Reading side chains in a minibinder for a bacterial nuclease

The target is a putative bacterial pre-16S rRNA nuclease: MKRILGIDWGEKKMGVSVSDLLHITASGVGVFYGDKEEKMKKIGELIKKYDVEKIVLGLPISLSGKIENQGKMTLEIKDEIEERFKIKIELIDERFTSKISKDKFSYEKKKGLKIKQKKIEDDVSSAIIILNSYLSRLR

The starting minibinder is: MNFLKRLFSPRTMRRVRKLYRKEGMSPSELYKLFMEVVREAFGNGLSPAQKKYIEKTIAEKVKEIAAA

The predicted pose of the binder on its target:
């Protein structure tokens, strides 16, 4: 029984999510900061920790449908992860994912309502959304 | 309730049947796997009625898989 990782790779940090054992839903693992080698080392640790069979990586694509600098970096990282860890990478076009929701309860607080504010870091939420997008395709 | 629909989907059942045969699992072990996945998804957020429904449904699916 093996899990799937979701990764939102950034130059300074990466968000990571992980699937359940039946590939139903994604949960946040964390946001990891560091240079490329530090983040690669963390990926290797997480592959071992969660017994990962596959990684799902978000691919930034412009509104025009072209892969620009951010997406080119992601493709290079994909190749390096595959070479280093001998693990399959699936790319998810980030145009298919939902936008990260911001907390919109400021109006309700003004009316005196009690609102639980969810703290969602953009990169962890992005990694969760990326992996959930892939998992929903598996039907 | 998209999670439960996906948990009991034909794709999930195919994956679970393959895993059951490959690993030589007992029905008890398979039941525990399903319940661990449910627990990861919901924690303590299920009502008693929802929990009873899920437990009953998992037991039925485990029986079906074990009898095949």
């Amino acid at each position: 029984m093996k899990r799937i990782l979701g990764i939102d790779w950034g130059e300074k940090k990466m968000g990571v999510s992980v699937s359940d054992l039946l590939h139903i839903t994604a949960s946040g693992v964390g946001v990891f900061y560091g240079d490329k080698e530090e983040k690669m080392k963390k990926i290797g640790e997480l592959i071992k920790k969660y017994d990962v069979e596959k990684i799902v990586l978000g691919l930034p694509i412009s509104l025009s449908g072209k892969i620009e600098n951010q997406g080119k970096m992601t493709l290079e990282i994909k190749d390096e992860i595959e070479e280093r860890f001998k693990i399959k990478i699936e790319l998810i076009d980030e145009r298919f994912t939902s936008k990260i929701s911001k907390d919109k309860f400021s109006y309700e607080k003004k009316k005196g309502l009690k609102i639980k504010q969810k703290k969602i870091e953009d990169d962890v939420s992005s990694a969760i959304i990326i992996l959930n997008s892939y998992l929903s395709r598996l039907r | 309730m998209n999670f439960l629909k996906r948990l009991f989907s034909p794709r999930t059942m195919r994956r679970v049947r393959k895993l059951y045969r490959k690993e030589g699992m007992s029905p008890s072990e398979l039941y525990k796997l399903f319940m661990e996945v449910v627990r990861e998804a919901f924690g303590n957020g299920l009502s008693p009625a929802q929990k009873k429904y899920i437990e009953k449904t998992i037991a039925e699916k485990v029986k079906e898989i074990a009898a095949a």

Every verdict on binding below, like every structure, is a computed prediction rather than a measurement.

1. Problem: Consider changing binder threonine 12 to arginine. Does it raise, lower or preserve predicted binding? Solution: Lowers it sharply. Thr12, in helix 2, only grazes target Leu22 and Ile24. With arginine, no reliable complex emerges, so there are no contacts to explain the loss. The starting design remains the incumbent, the best so far.

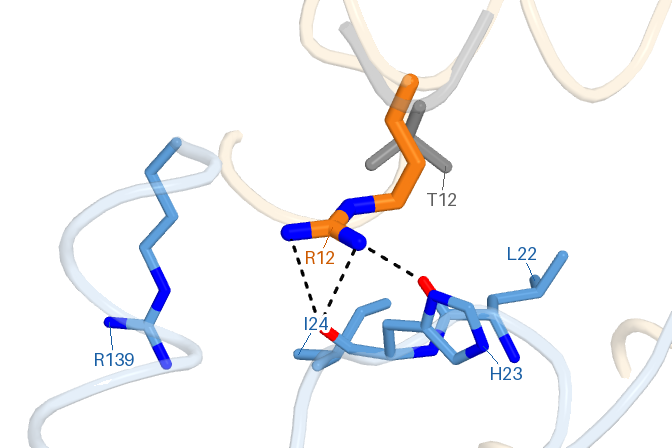
Threonine 12 to arginine near target Leu22, His23 and Ile24, with the old side chain gray, the new one orange and target residues blue. Throughout, dashed lines are the polar contacts of just the one model drawn; the text goes by what most predictions agree on, which may be fewer bonds.

2. Problem: What does threonine 12 to phenylalanine do to predicted affinity? Solution: Lowers it. An aromatic ring might seem a good partner for target Leu22 and Ile24, but the binder's placement again becomes uncertain. Nearby hydrophobic residues do not guarantee a fit, and the incumbent stays.

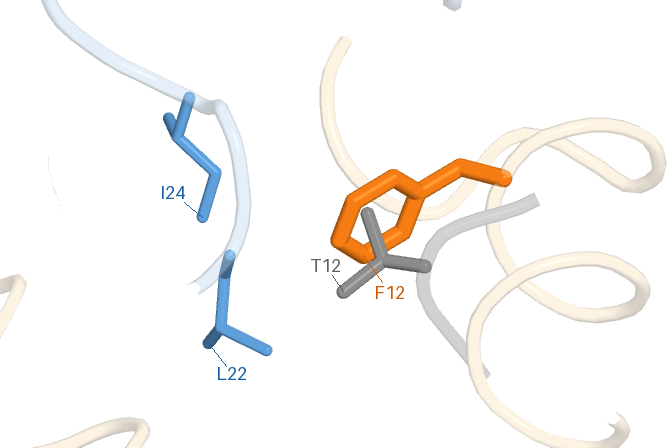
Threonine 12 to phenylalanine beside target Leu22 and Ile24.

3. Problem: Categorise arginine 11 to threonine as enhancing, reducing or neutral for predicted affinity. Solution: Roughly neutral. Arg11, in helix 2, rests against target Leu138 and Arg139. Threonine keeps only Leu138 but adds a hydrogen bond to its backbone, while the binder shifts and its Phe3 leaves target Thr25. Gains and losses may cancel, and the substitution is not kept.

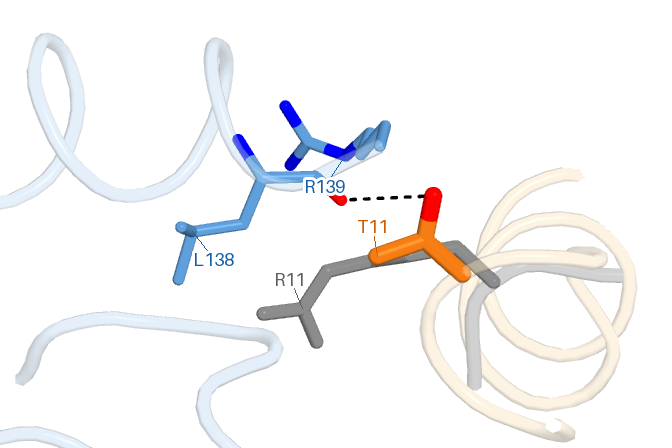
Arginine 11 to threonine near target Leu138 and Arg139, with the old binder overlaid on the new pose.

4. Problem: Is valine 37 to leucine worth synthesizing for tighter binding? Solution: No, it is predicted to bind far worse. Val37, in helix 3, sits against target Asp20 and Leu22. Leucine yields no dependable pose, perhaps because the site has no room for a longer side chain. Valine stays.

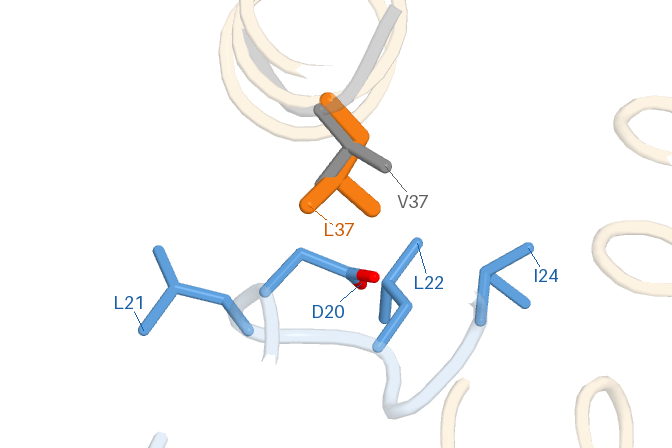
Valine 37 to leucine, overlaid on the earlier pose near target Asp20 and Leu22.

5. Problem: Does glutamine 50 to glutamate raise, lower or preserve predicted binding? Solution: Raises it, giving a new incumbent. Neither side chain at this helix 4 position touches the target consistently. Elsewhere, binder Val37 gains contact with target Ile24, and binder Glu40 with target Asp20. The contacts do not reveal how the added charge helps.

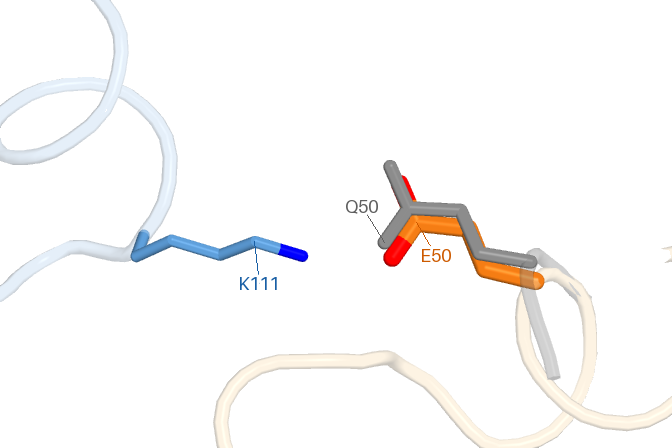
Glutamine 50 to glutamate with target Lys111, the old binder overlaid on the new pose.

6. Problem: Tell me what arginine 11 to tyrosine does to predicted affinity. Solution: Raises it greatly, and tyrosine is carried forward. In the incumbent, Arg11 hydrogen-bonds to target His23 and touches Leu138. Tyrosine keeps both interactions, lies against His23 and Arg139, and forms a backbone-to-backbone hydrogen bond with Arg139. Binder Arg15 and Leu33 also gain contacts. A broad ring with a polar tip appears to suit this partly polar patch.

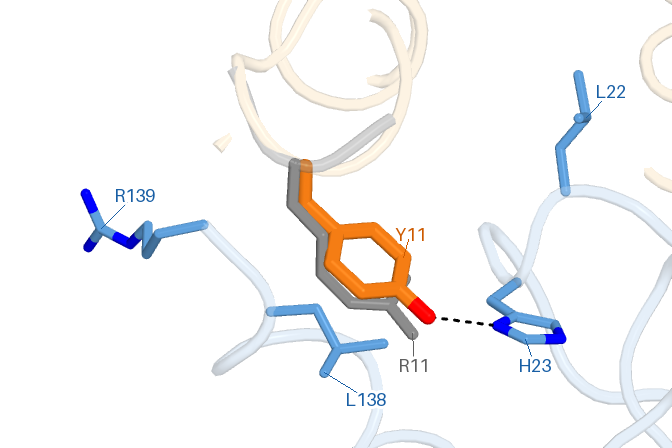
Arginine 11 to tyrosine among target His23, Leu138 and Arg139, with the old binder overlaid on the new pose.

7. Problem: Is the combination of arginine 6 to glutamate, alanine 41 to valine and isoleucine 54 to alanine predicted to be enhancing, reducing or neutral? Solution: Strongly reducing. Arg6, in helix 1, hydrogen-bonds to the backbones of target Ile24 and Leu135. Glutamate cannot donate such bonds and instead forms a salt bridge with target Arg139. Val41 loses alanine's contact with target Thr25, position 54 makes no steady contact either way, and the binder shifts. The lost bonds are a plausible cause, though no substitution is isolated. None is kept.

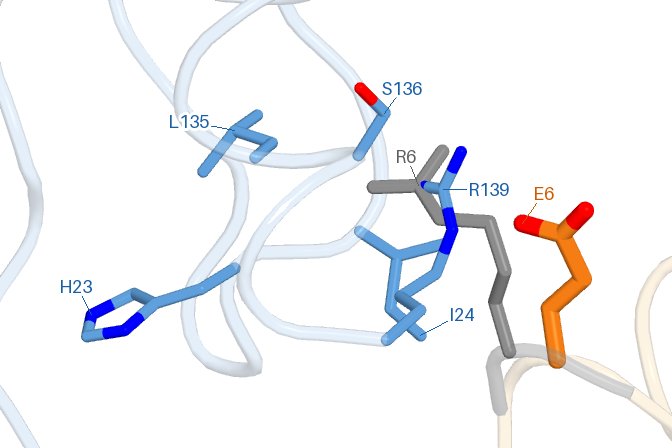
Arginine 6 to glutamate near target Ile24, Leu135 and Arg139.

8. Problem: Is a variant with tyrosine 11 to lysine, arginine 14 to lysine and glutamate 50 to leucine worth making? Solution: No, expected binding is much weaker. Lys11 still reaches target Arg139 but gives up His23 and Leu138, and the shifted binder loses contacts at Thr12 and Arg15. Positions 14 and 50 stay off the interface. Losing the ring may matter most, but the earlier gain from Glu50 is also at stake. The incumbent holds.

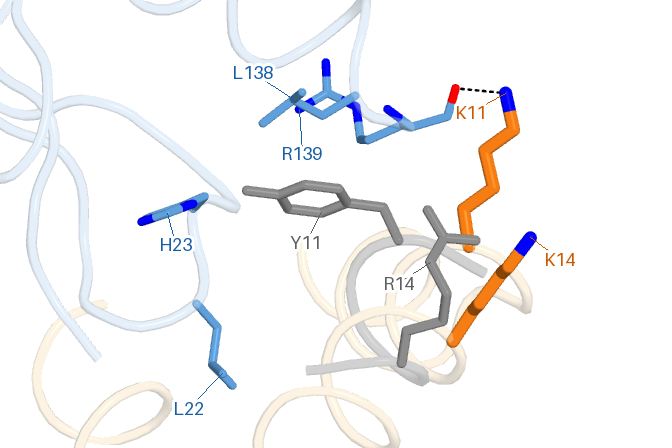
Tyrosine 11 to lysine and arginine 14 to lysine near target His23, Leu138 and Arg139.

9. Problem: Consider threonine 12 to arginine, arginine 15 to methionine and glutamate 36 to glutamine together. Does predicted binding rise, fall or hold? Solution: It rises, and all three enter the incumbent. Where Thr12 touched only target Leu22, Arg12 hydrogen-bonds to the backbones of Leu22, His23, Leu135 and Leu138, as suits a side chain rich in donors. Met15 trades arginine's backbone bonds for packing against target Leu22 and His23, and Gln36 brushes target Arg3 and Leu21. Credit cannot be divided. Since Arg12 failed in step 1, its value seems to depend on its surroundings, perhaps on Tyr11 or on removing the neighbouring charge at 15.

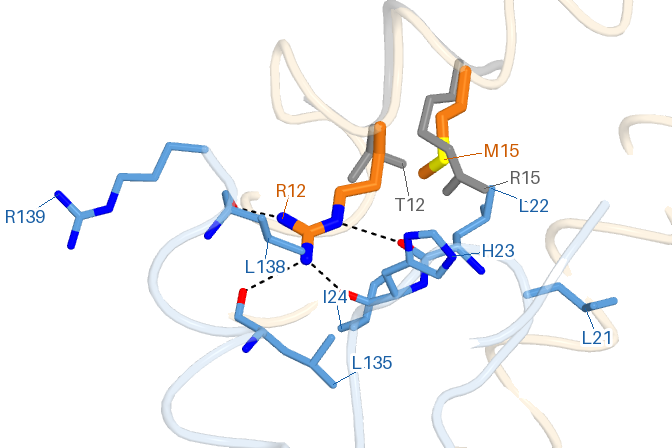
Threonine 12 to arginine and arginine 15 to methionine near target Leu22, His23, Leu135 and Leu138.

10. Problem: What do leucine 7 to valine, arginine 12 to glutamate and glutamine 36 to serine do to predicted affinity? Solution: They lower it drastically, leaving no credible pose, and are discarded. Glutamate cannot replace Arg12 as a donor to the target backbone, and valine may fall short of target Ile24, which Leu7 touches. Either could contribute, as could Ser36.

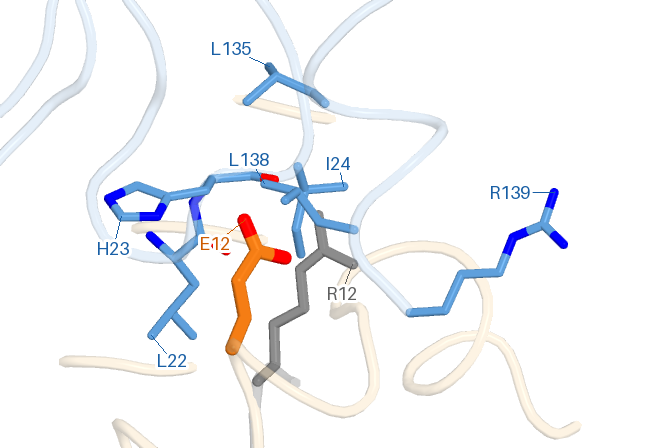
Arginine 12 to glutamate, overlaid on the earlier pose near target Leu22, His23, Leu135 and Leu138.

11. Problem: Categorise the predicted effect of arginine 6 to methionine, glutamine 36 to valine and glutamate 40 to threonine. Solution: Strongly affinity-reducing, so the incumbent stands. Met6 still lies against target Ile24 but makes neither backbone hydrogen bond. In helix 3, Thr40 loses glutamate's salt bridge to target Arg3, and Val36 has no steady partner. The binder shifts, plausibly because polar anchors on two helices vanish together.

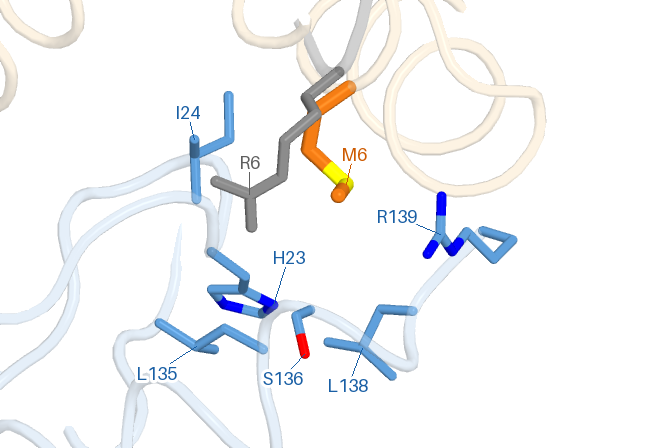
Arginine 6 to methionine near target Ile24 and Leu135.

12. Problem: Is serine 9 to asparagine worth synthesizing? Solution: No, it probably binds worse, according to the prediction. Ser9, in the loop before helix 2, just brushes target Arg139. Asparagine presses against that residue and hydrogen-bonds to the backbone of target Leu138. These added contacts do not explain the decline, and serine stays.

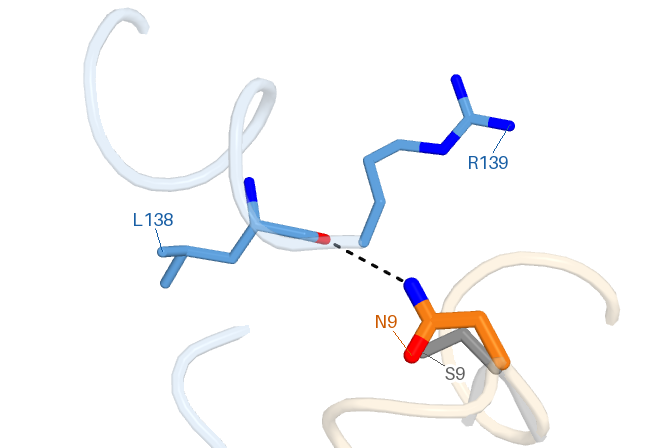
Serine 9 to asparagine near target Leu138 and Arg139, with the old binder overlaid on the new pose.

13. Problem: Does glutamine 36 to tryptophan raise, lower or preserve predicted binding? Solution: Lowers it. Tryptophan turns glutamine's glancing contact into packing against target Arg3, Asp20 and Leu21. However, the binder moves, and its Glu40 loses both Asp20 and the salt bridge to Arg3. The ring seems to displace something more useful, so glutamine remains.

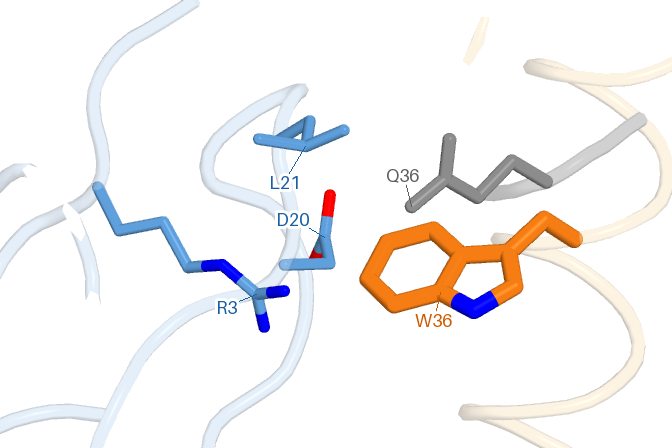
Glutamine 36 to tryptophan beside target Arg3, Asp20 and Leu21.

14. Problem: Tell me what tyrosine 11 to phenylalanine does to predicted affinity. Solution: Lowers it steeply, so tyrosine stays. Without the hydroxyl, the hydrogen bond to target His23 disappears, and the ring retains only its packing against Arg139. Binder Arg12 and Met15 lose contacts too. Arginine also bonded to His23 yet did less well than tyrosine, which suggests that ring and polar tip are needed together.

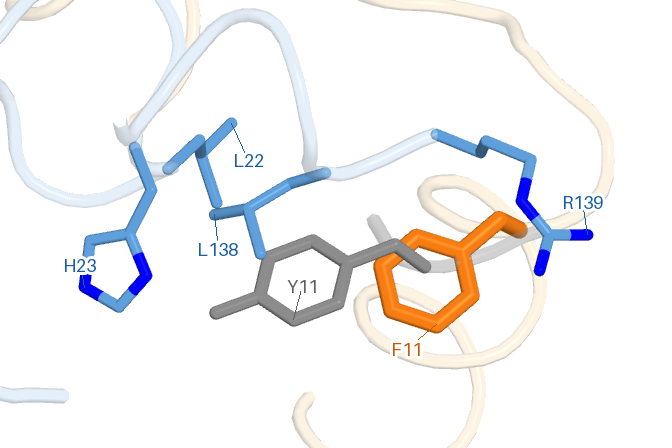
Tyrosine 11 to phenylalanine near target His23, Leu138 and Arg139.

15. Problem: Is leucine 33 to glutamine enhancing, reducing or neutral for predicted affinity? Solution: Strongly reducing, and it is dropped. Leu33, in helix 3, nestles against target Met1, Leu21 and Leu22. Glutamine barely reaches Leu21, and the binder shifts. A polar amide is probably a poor match for this greasy cluster.

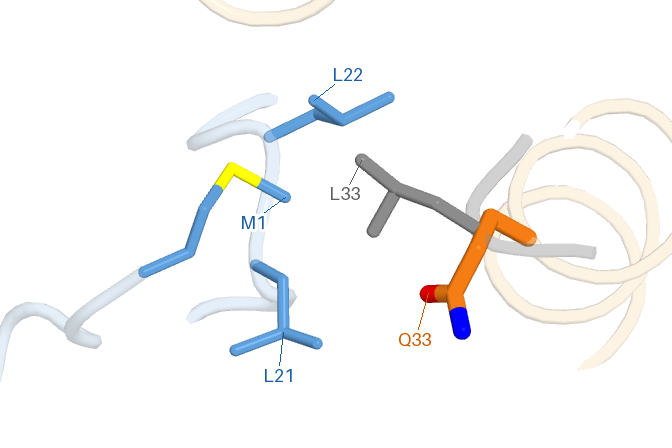
Leucine 33 to glutamine beside target Met1, Leu21 and Leu22.

16. Problem: Is arginine 21 to lysine worth making for tighter binding? Solution: Probably not; predicted binding looks about the same. The pose moves, but this helix 2 position keeps its charge and has no lasting target contact with either residue. The incumbent is retained.

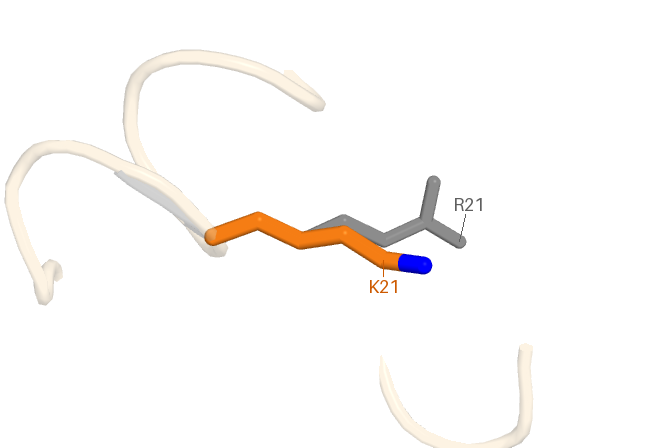
Arginine 21 to lysine, with the old binder overlaid on the new pose and no target residue close enough to draw.

17. Problem: Consider arginine 6 to tryptophan, arginine 12 to tyrosine and methionine 25 to valine. Do they raise, lower or preserve predicted binding? Solution: They lower it severely, and no trustworthy complex forms. Both arginines that grip the target backbone give way to bulky rings with fewer donors, while Met25, which touches target Met1, is shortened. The arginines are the likelier explanation, though the effects are not separated. Nothing carries forward.

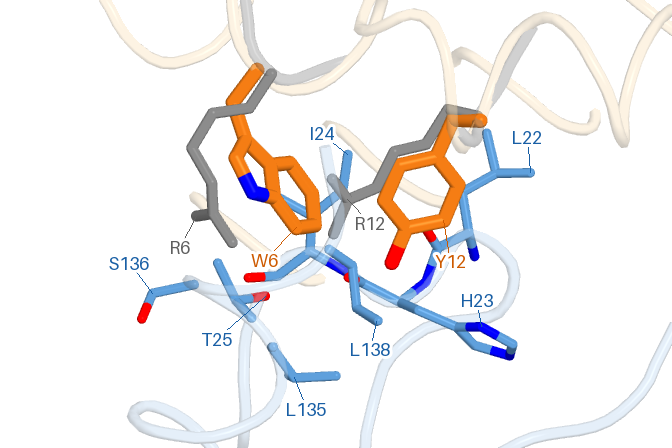
Arginine 12 to tyrosine and arginine 6 to tryptophan, overlaid on the earlier pose near target Leu22, Ile24, Leu135 and Leu138.

18. Problem: What does methionine 25 to leucine do to predicted affinity? Solution: Leaves it essentially unchanged. This loop position loses its contact with target Met1, while binder Val37 regains one with target Ile24. The Met1 contact appears dispensable here, but with no clear gain the incumbent stays.

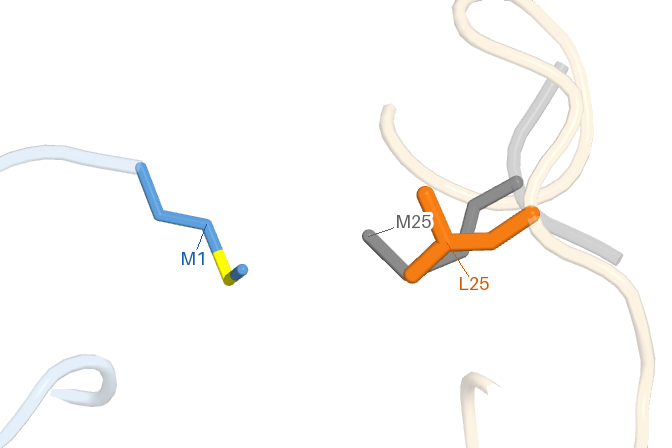
Methionine 25 to leucine near target Met1.

The best design overall comes from step 9 and carries Tyr11, Arg12, Met15, Gln36 and Glu50. It has a confidently modelled interface and is predicted to bind far better than the start.

Its sequence is: MNFLKRLFSPYRMRMVRKLYRKEGMSPSELYKLFMQVVREAFGNGLSPAEKKYIEKTIAEKVKEIAAA

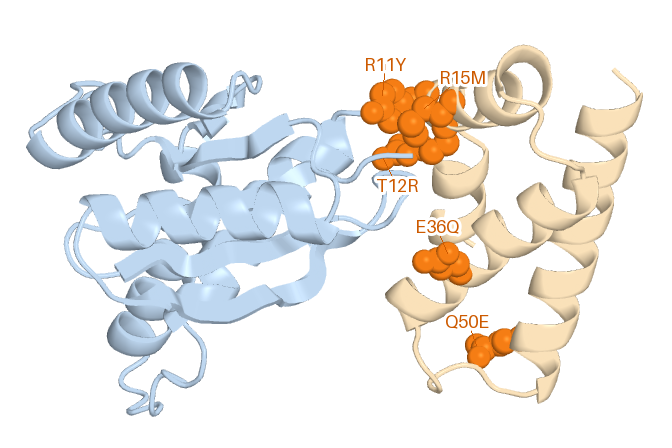
The final complex, with the target pale blue, the binder pale orange and side chains that differ from the start as orange spheres.

The predictions favor a binder that covers the target's hydrophobic loop around Leu21, Leu22 and Ile24 with well-fitted nonpolar side chains. Binder Phe3 and Leu7 meet Ile24, while Met15, Val16, Phe34 and Val37 surround Leu22, and Leu33 spans Met1, Leu21 and Leu22. Position 33 seems to need a hydrophobic residue, and position 37 prefers valine to the larger leucine.

Around that core, the favored polar contacts are specific. Binder Tyr11 offers a ring and hydroxyl to target His23 and the chain end at Leu138 and Arg139. Binder Arg6 and Arg12 donate hydrogen bonds to the backbone of the loop and the C-terminal region, although Arg12 succeeds only alongside other substitutions. Binder Glu40 pairs with target Arg3, and Glu50 helps for reasons the contacts leave open.

The predictions argue against removing the hydroxyl at 11, replacing the arginines at 6 and 12 with acidic or nonpolar residues, and adding bulk at 36 or 37. They also warn against chasing contacts for their own sake: Asn9 and Trp36 each touch more of the target, yet both are expected to bind less well.